# Substitutions in a minibinder against an Acidobacteriota outer membrane protein

The surface covered by this 81-residue minibinder had two main parts: one face of a methionine-rich helix, and a neighbouring loop bearing acidic side chains. Both belong to the target, an outer membrane protein from Acidobacteriota, of which the sequence here may be a single domain. No binder was made or tested, and all structures and binding effects are predictions.

Target sequence: MHRTLICSFLMVGGLAMAQDASKAKDRSTAQTAGETNRMENMASDKTFVMNAAMGGMAEVEMGKLAEQKASDDRVKQFGQKMVNDHSKANEDLKSVASAQKIDMPASLDSKHQATIDRLNKLSGTAFDHAYVREMVKDHNEDVKEFQKEAQNGQDSAVRAFASKTLPTLQEHQRMILDISKSTSKGTSTSADRSKQ

Starting binder: MFENESSIAFYLIAFIEFALDDELSPREREEAKRRFLRAIERYRGSFSPENRRFLRRIVRLVRRGEIERAYRELRRRFRID

Computed backbone of the complex, before any changes:
């Protein structure tokens, strides 16, 4: 940037010294802030990849349960879509992680396994309700985390993965919310009234 | 924000991986070690008592310069491989 607005030699000298000190301060401050943000953002990128991998494996497993066990046909079809879409996303993520030398979790953590075990003990409408509730929660969280990574991610490939996958997660979110509303309206409300 | 111990562990592991990364300068690797230690202090309350005891051992390894061992033990503890 040229500072041609500095007209007098004395003012140029004073402004140049002040600009130089200010520029040096700004450059030093920007370098320190940039280094701090970069390392934290790189750590956040790695964390996002590992969390996305863990969550994606869990959603595929829960989708398989819904295909097998759901009593509501819309829930079965949603489970099938979860298996298909998240398997594709998991493969994309695996390629990104490999290219960026990010190790992926080999298995589900105990929290996700406990959720799957709980769902597996349920049947009928109890399964449908618990699965739908879990999918609403998971996709609300996923949309937020993928939006954040798409906007703030340091690694361009990880950011691109988040951006590419986000519309699919938003579609899932809309679908499961619609299923939740229809299931609650037709079943839950009627059942509560009849018990009075 | 981290919802469970696994997510925090992934974050901790990221810094220890930077501390081992030959592509980073010695200054950057030292910064990664400091961030690892600060993150443990920041999130210690989110871990079980058993995992807090484990992390105290990890901190001692890192401070003694046994970074690779600390890395392997972290990965094993939190099922990363």

At the start, the binder's first helix laid Phe10, Tyr11, Ala14, Phe15 and Phe18 along the target helix between Met39 and Asn51. Binder Glu17, Arg35 and Arg75 formed salt bridges with target Lys46, Glu40 and Asp103, respectively. Each round made substitutions in the current lead, the best binder so far, and was compared with it.

## Round 1: S7L and A32P

With S7L and A32P, predicted affinity fell sharply, and the starting design remained the lead. Binder Ser7 had hydrogen-bonded to target Asn51, and Ala32 had rested against target Met39. The variant could not be placed reliably. Leucine cannot make that side-chain hydrogen bond, and proline may have distorted the binder's second helix, so either could have been responsible.

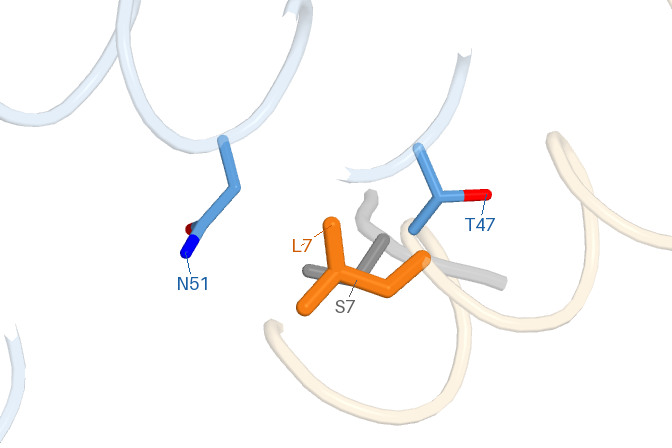
S7L beside target Thr47 and Asn51, with the old side chain gray, the new one orange and target residues blue. These views use one predicted model apiece and draw its polar contacts as dashes; the text counts only contacts that most of the models share.

## Round 2: F18Y

F18Y made the binder much less likely to bind, by the model, and was dropped. Phe18 had nestled among target Met39, Met42, Ala43 and Lys46, whereas tyrosine kept only Met39. Binder Phe2 and Phe10 also lost contact with target Thr47. Tyrosine adds just a hydroxyl, which suggests that this largely nonpolar site had little room for extra length or polarity.

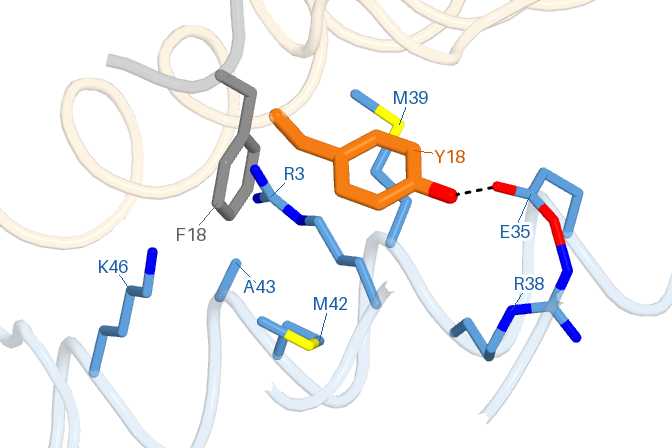
F18Y with nearby target residues including Met39, Met42, Ala43 and Lys46.

## Round 3: D81A

Predicted affinity rose with D81A, and this variant became the current lead. The binder's terminal aspartate had only grazed target Ala106. Alanine settled against it and formed a backbone-to-backbone hydrogen bond with target Met104, although binder Phe2 left target Thr47. A small, uncharged side chain may have let the tail lie closer to the acidic loop.

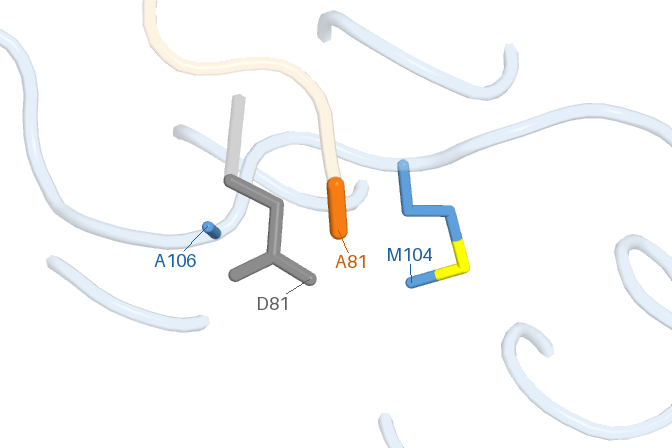
D81A beside target Met104 and Ala106.

## Round 4: F18Y and A81L

The pairing of F18Y and A81L was far less likely to bind, by the model, and the lead kept Phe18 and Ala81. No dependable complex emerged to compare with the ring's fit around target Met42 or the tail's hold on target Met104 and Ala106. Since F18Y had already been costly alone, leucine's own effect remained unknown.

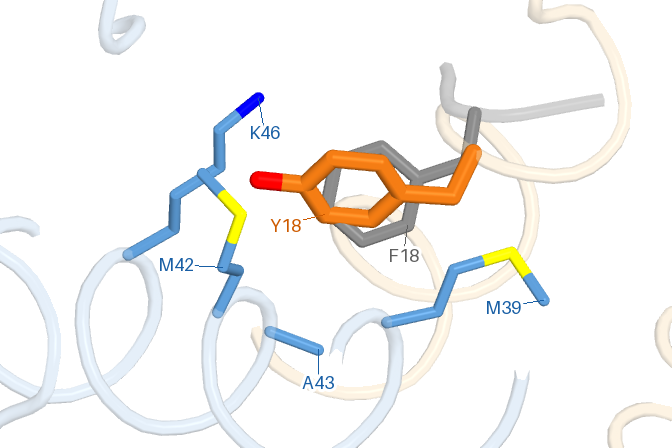
F18Y among target Met39, Met42, Ala43 and Lys46.

## Round 5: R27D

R27D left predicted affinity essentially unchanged and was not kept. Binder Arg27 had hydrogen-bonded to target Thr32, while aspartate made no lasting contact. That bond, at the edge of the interface, apparently contributed little.

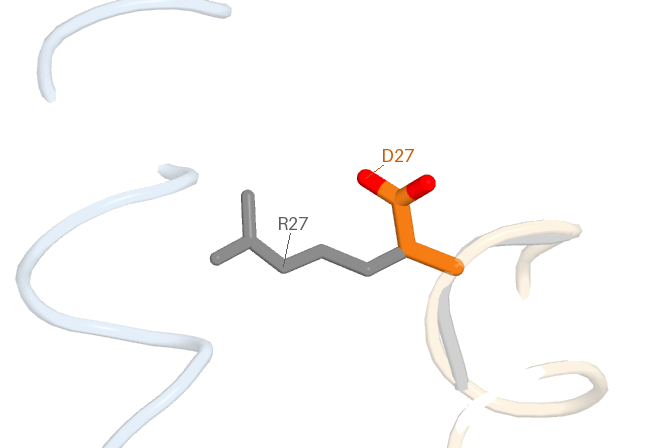
R27D, with the old binder laid onto the new pose and no target residue near enough to draw.

## Round 6: I80Q

After I80Q, predicted affinity held level, and the lead stood. Binder Ile80 had lain against target Asp103 and Pro105; glutamine met Asp109 instead as the binder shifted. Binder Ser6 lost its hydrogen bond to Asp109, while Tyr11 gained a backbone hydrogen bond with target Thr47. The gains and losses may have cancelled.

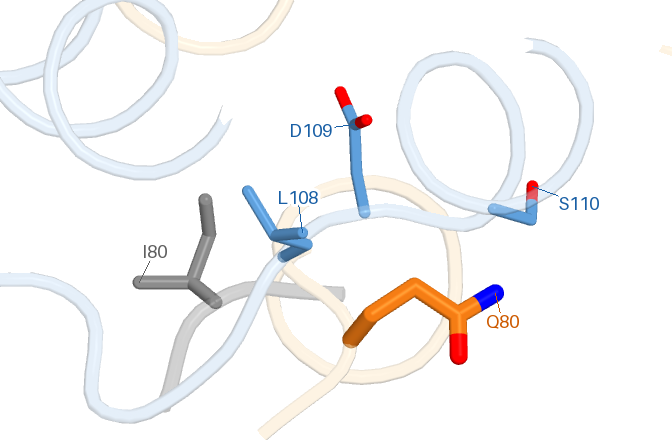
I80Q near target Leu108, Asp109 and Ser110, with the old binder laid onto the new pose.

## Round 7: F10V and F18D

Together, F10V and F18D lowered predicted affinity, and neither was retained. Binder Phe10 had spanned target Thr47, Met50, Asn51, Met54 and Pro105, with Phe18 farther along the same helix. The variant moved to a different surface, where Val10 touched target Val136, Leu177 and Lys181, and Asp18 formed salt bridges with target Arg133 and Lys137. Losing both rings probably removed the hold on the original site, though their shares could not be separated.

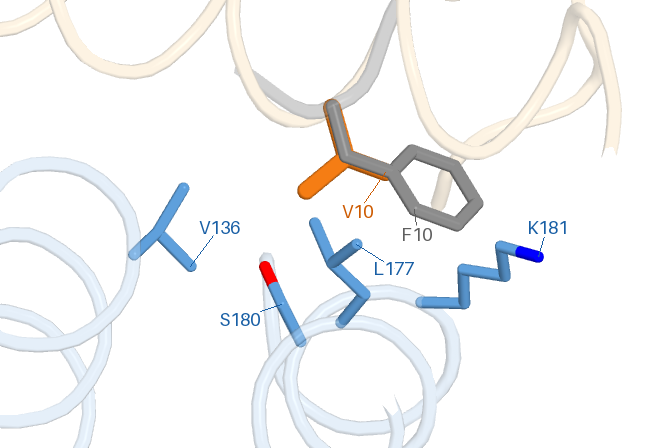
F10V near target Val136, Leu177, Ser180 and Lys181, with the old binder laid onto the new pose.

## Round 8: Y11N and E23D

Y11N with E23D left the binder less likely to bind, by the model, so the lead was unchanged. Binder Tyr11 had touched target Ala43 and hydrogen-bonded to Glu40; asparagine bonded to target Thr47 instead. Binder Glu23 had only brushed target His2 and Thr4, and aspartate lost even that. The binder shifted, and its Ala81 came away from target Ala106. Loss of the ring seems the likelier cause, but neither substitution was tried alone.

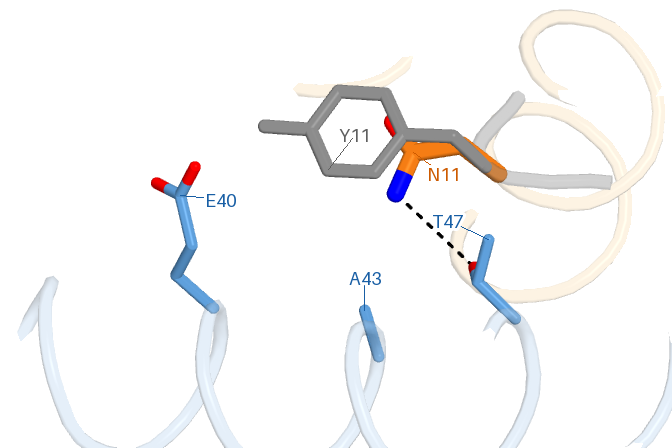
Y11N beside target Glu40, Ala43 and Thr47.

## Round 9: Y11F and A81D

Combining Y11F and A81D made no appreciable difference to predicted affinity, and the lead kept Tyr11 and Ala81. Phenylalanine lost the hydrogen bond to target Glu40 but still lay against Glu40 and Ala43, adding Ser44. Aspartate gave up the backbone bond to target Met104, while binder Arg42 gained a salt bridge with Glu40 in a shifted pose. Given round 3, Phe11 may have offset a cost from Asp81, though this was not isolated.

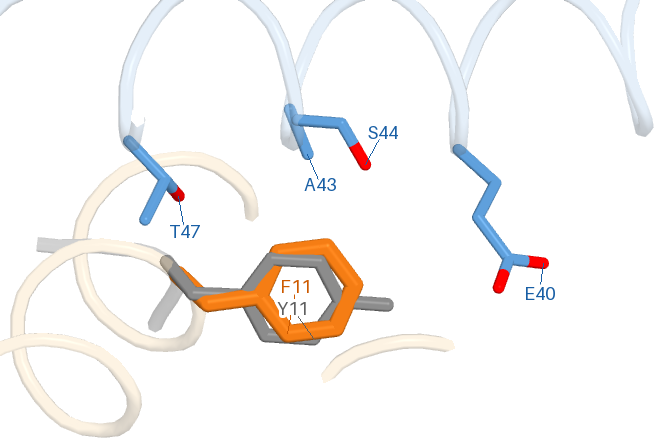
Y11F beside target Glu40, Ala43, Ser44 and Thr47.

## Round 10: M1F

Predicted affinity stayed about the same with M1F, which was set aside. The binder's first methionine had no persistent partner, and phenylalanine merely skimmed target Lys148. The ring probably found too little surface to bury.

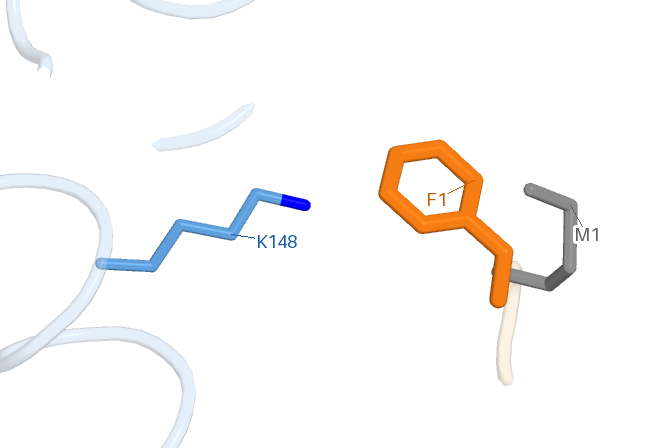
M1F near target Lys148.

## Round 11: A32F

The A32F variant was about as likely to bind as the lead, by the model, and did not replace it. Alanine had touched target Met39, and phenylalanine reached Met42 as well. However, binder Phe15 lost Met39, and Tyr11 lost its packing against target Glu40 and Ala43. The larger side chain seems to have redistributed contact without a net gain.

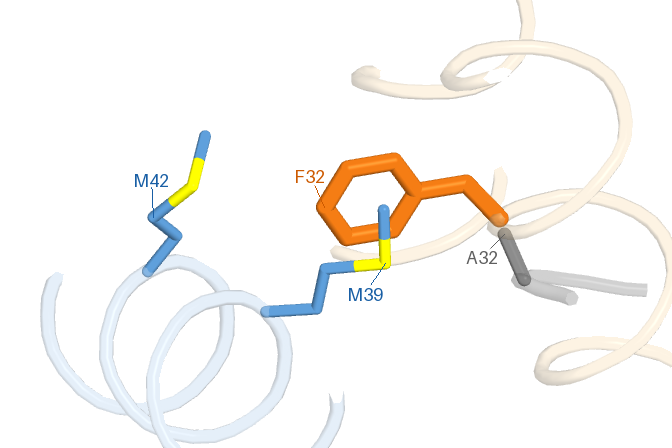
A32F beside target Met39 and Met42.

## Round 12: F18W

F18W brought a steep fall in predicted affinity, so Phe18 stayed. With tryptophan replacing the ring that had fitted among target Met39, Met42, Ala43 and Lys46, the binder had no credible placement. Taken with tyrosine and the paired aspartate substitution, this pointed to a site suited to a nonpolar ring no larger than phenylalanine.

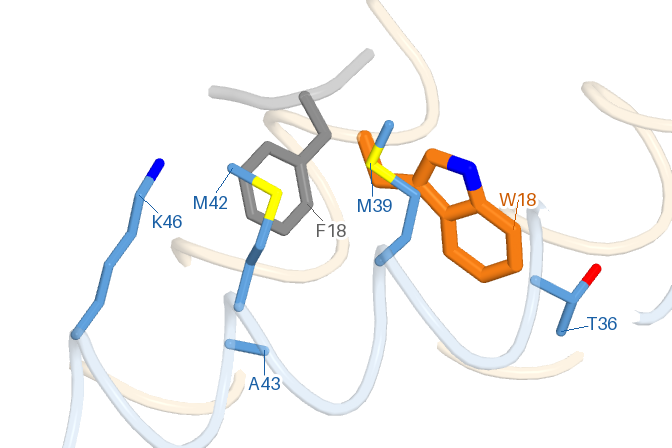
F18W with target Thr36, Met39, Met42, Ala43 and Lys46.

## Round 13: F15I

F15I neither raised nor lowered predicted affinity appreciably, and was not adopted. Binder Phe15 had covered target Met39 and Ala43, while isoleucine kept only Ala43. Some other contacts loosened, including binder Phe18 with target Lys46, but binder Ile80 reached target Met104. An aromatic ring appeared dispensable here.

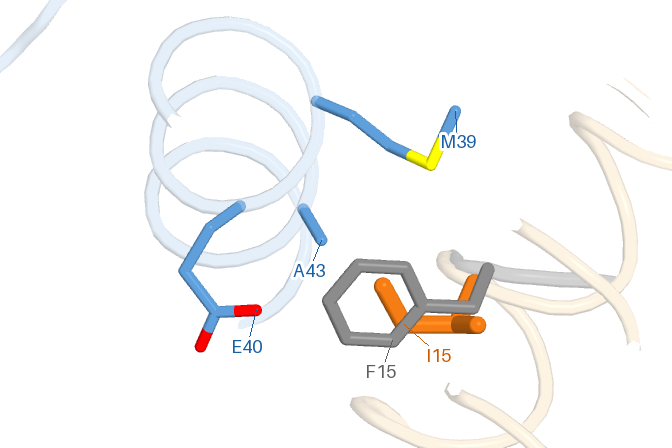
F15I near target Met39, Glu40 and Ala43.

## Round 14: L24I and R79E

Predicted affinity fell with L24I and R79E, and both were discarded. Binder Leu24 had made glancing contact with target Met39, which isoleucine lost. Binder Arg79 had shared a backbone hydrogen bond with target Ala106; glutamate bonded to the backbone of target Ser110 instead. The binder shifted, and its Tyr11 lost the hydrogen bond to target Glu40. A negative charge near the acidic loop may have been unfavorable, but L24I could also have contributed.

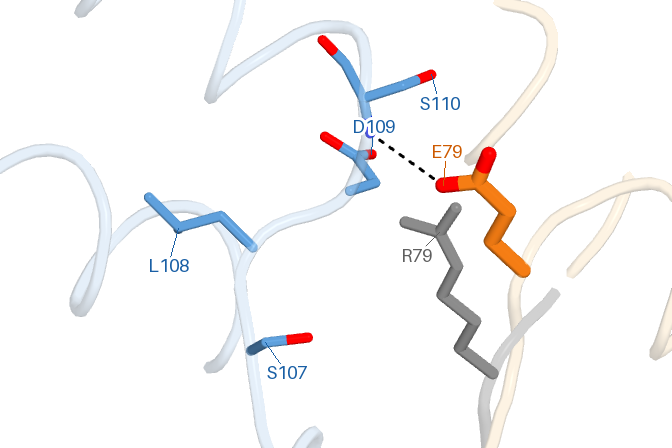
R79E beside target Ser107, Leu108, Asp109 and Ser110.

## Round 15: F15Y

With F15Y, predicted affinity was much as before, and the lead retained Phe15. Tyrosine preserved the contacts with target Met39 and Ala43 and added a hydrogen bond to Glu40, while binder Tyr11 lost Ala43. Unlike position 18, this position accommodated a hydroxyl, perhaps because it lay at a more open edge with a polar partner nearby.

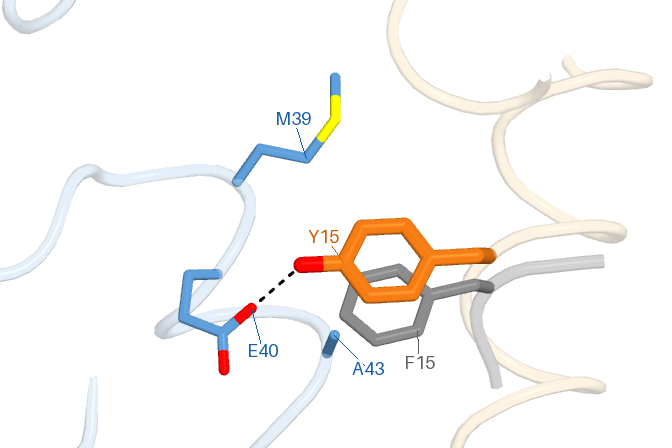
F15Y beside target Met39, Glu40 and Ala43.

## Round 16: F10H

By the model, the F10H variant was much less likely to bind, and it went no further. Binder Phe10 had bridged the target helix, around Met50 and Met54, and Pro105 in the target loop. With histidine, no trustworthy arrangement was found. Its smaller, more polar ring was probably a poor match for this hydrophobic patch, consistent with the move away from the site when valine was one of two substitutions.

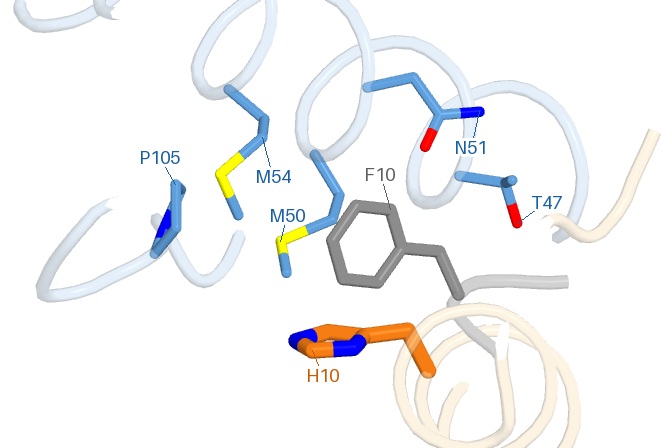
F10H among target Thr47, Met50, Asn51, Met54 and Pro105.

## Round 17: M1E and A9G

M1E and A9G raised predicted affinity, and the pair entered the current lead. Neither position held a stable contact with the target before or after. Elsewhere, binder Phe2 regained target Thr47 and Ile80 reached target Met104. These changes do not clearly explain the gain, and neither substitution can be credited alone.

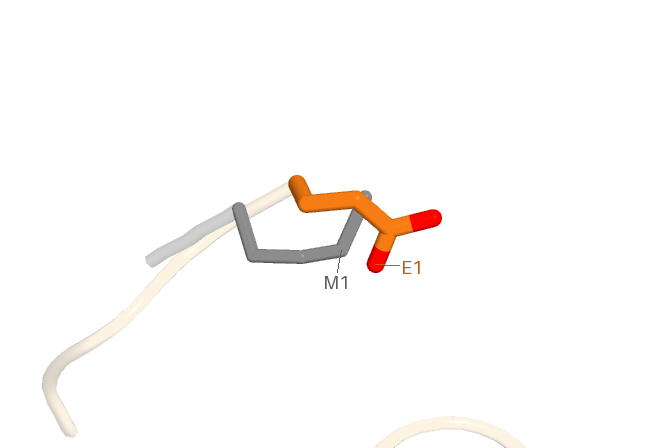
M1E, with no target residue close enough to be drawn.

## The final design: M1E, A9G and D81A

The best design overall carried D81A from round 3 and M1E and A9G from round 17. It was far more likely to bind than the starting design, by the model, and its interface was predicted with confidence.

Final binder: EFENESSIGFYLIAFIEFALDDELSPREREEAKRRFLRAIERYRGSFSPENRRFLRRIVRLVRRGEIERAYRELRRRFRIA

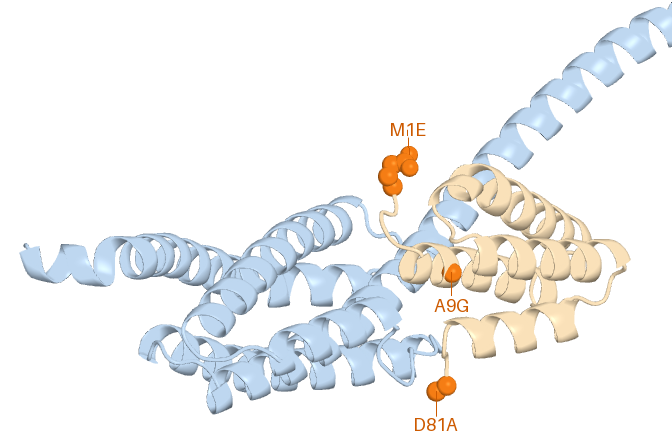
The final complex, with the target pale blue, the binder pale orange and side chains that differ from the start shown as orange spheres.

## What this target wants from a binder

The predictions favor two phenylalanines along the binder's first helix: Phe10 over target Thr47, Met50, Asn51 and Pro105, and Phe18 among target Met39, Met42, Ala43 and Lys46. Histidine at 10, and tyrosine or tryptophan at 18, are the clearest substitutions to avoid. Between those anchors, position 15 accepted isoleucine or tyrosine, and position 11 appeared to prefer an aromatic ring, on evidence from paired substitutions only.

Along the target loop, the predictions favor a small, uncharged residue at binder position 81, with the tail's backbone hydrogen-bonded to target Met104 and Ala106. Acidic side chains at 79 and 81 merit caution, as does combining the loss of Ser7 with proline at 32. The salt bridges from binder Glu17, Arg35 and Arg75 were present in the final model but were never probed directly. Glu1 and Gly9 are favored as a pair, while extra bulk at position 1 or 32 brought no predicted benefit.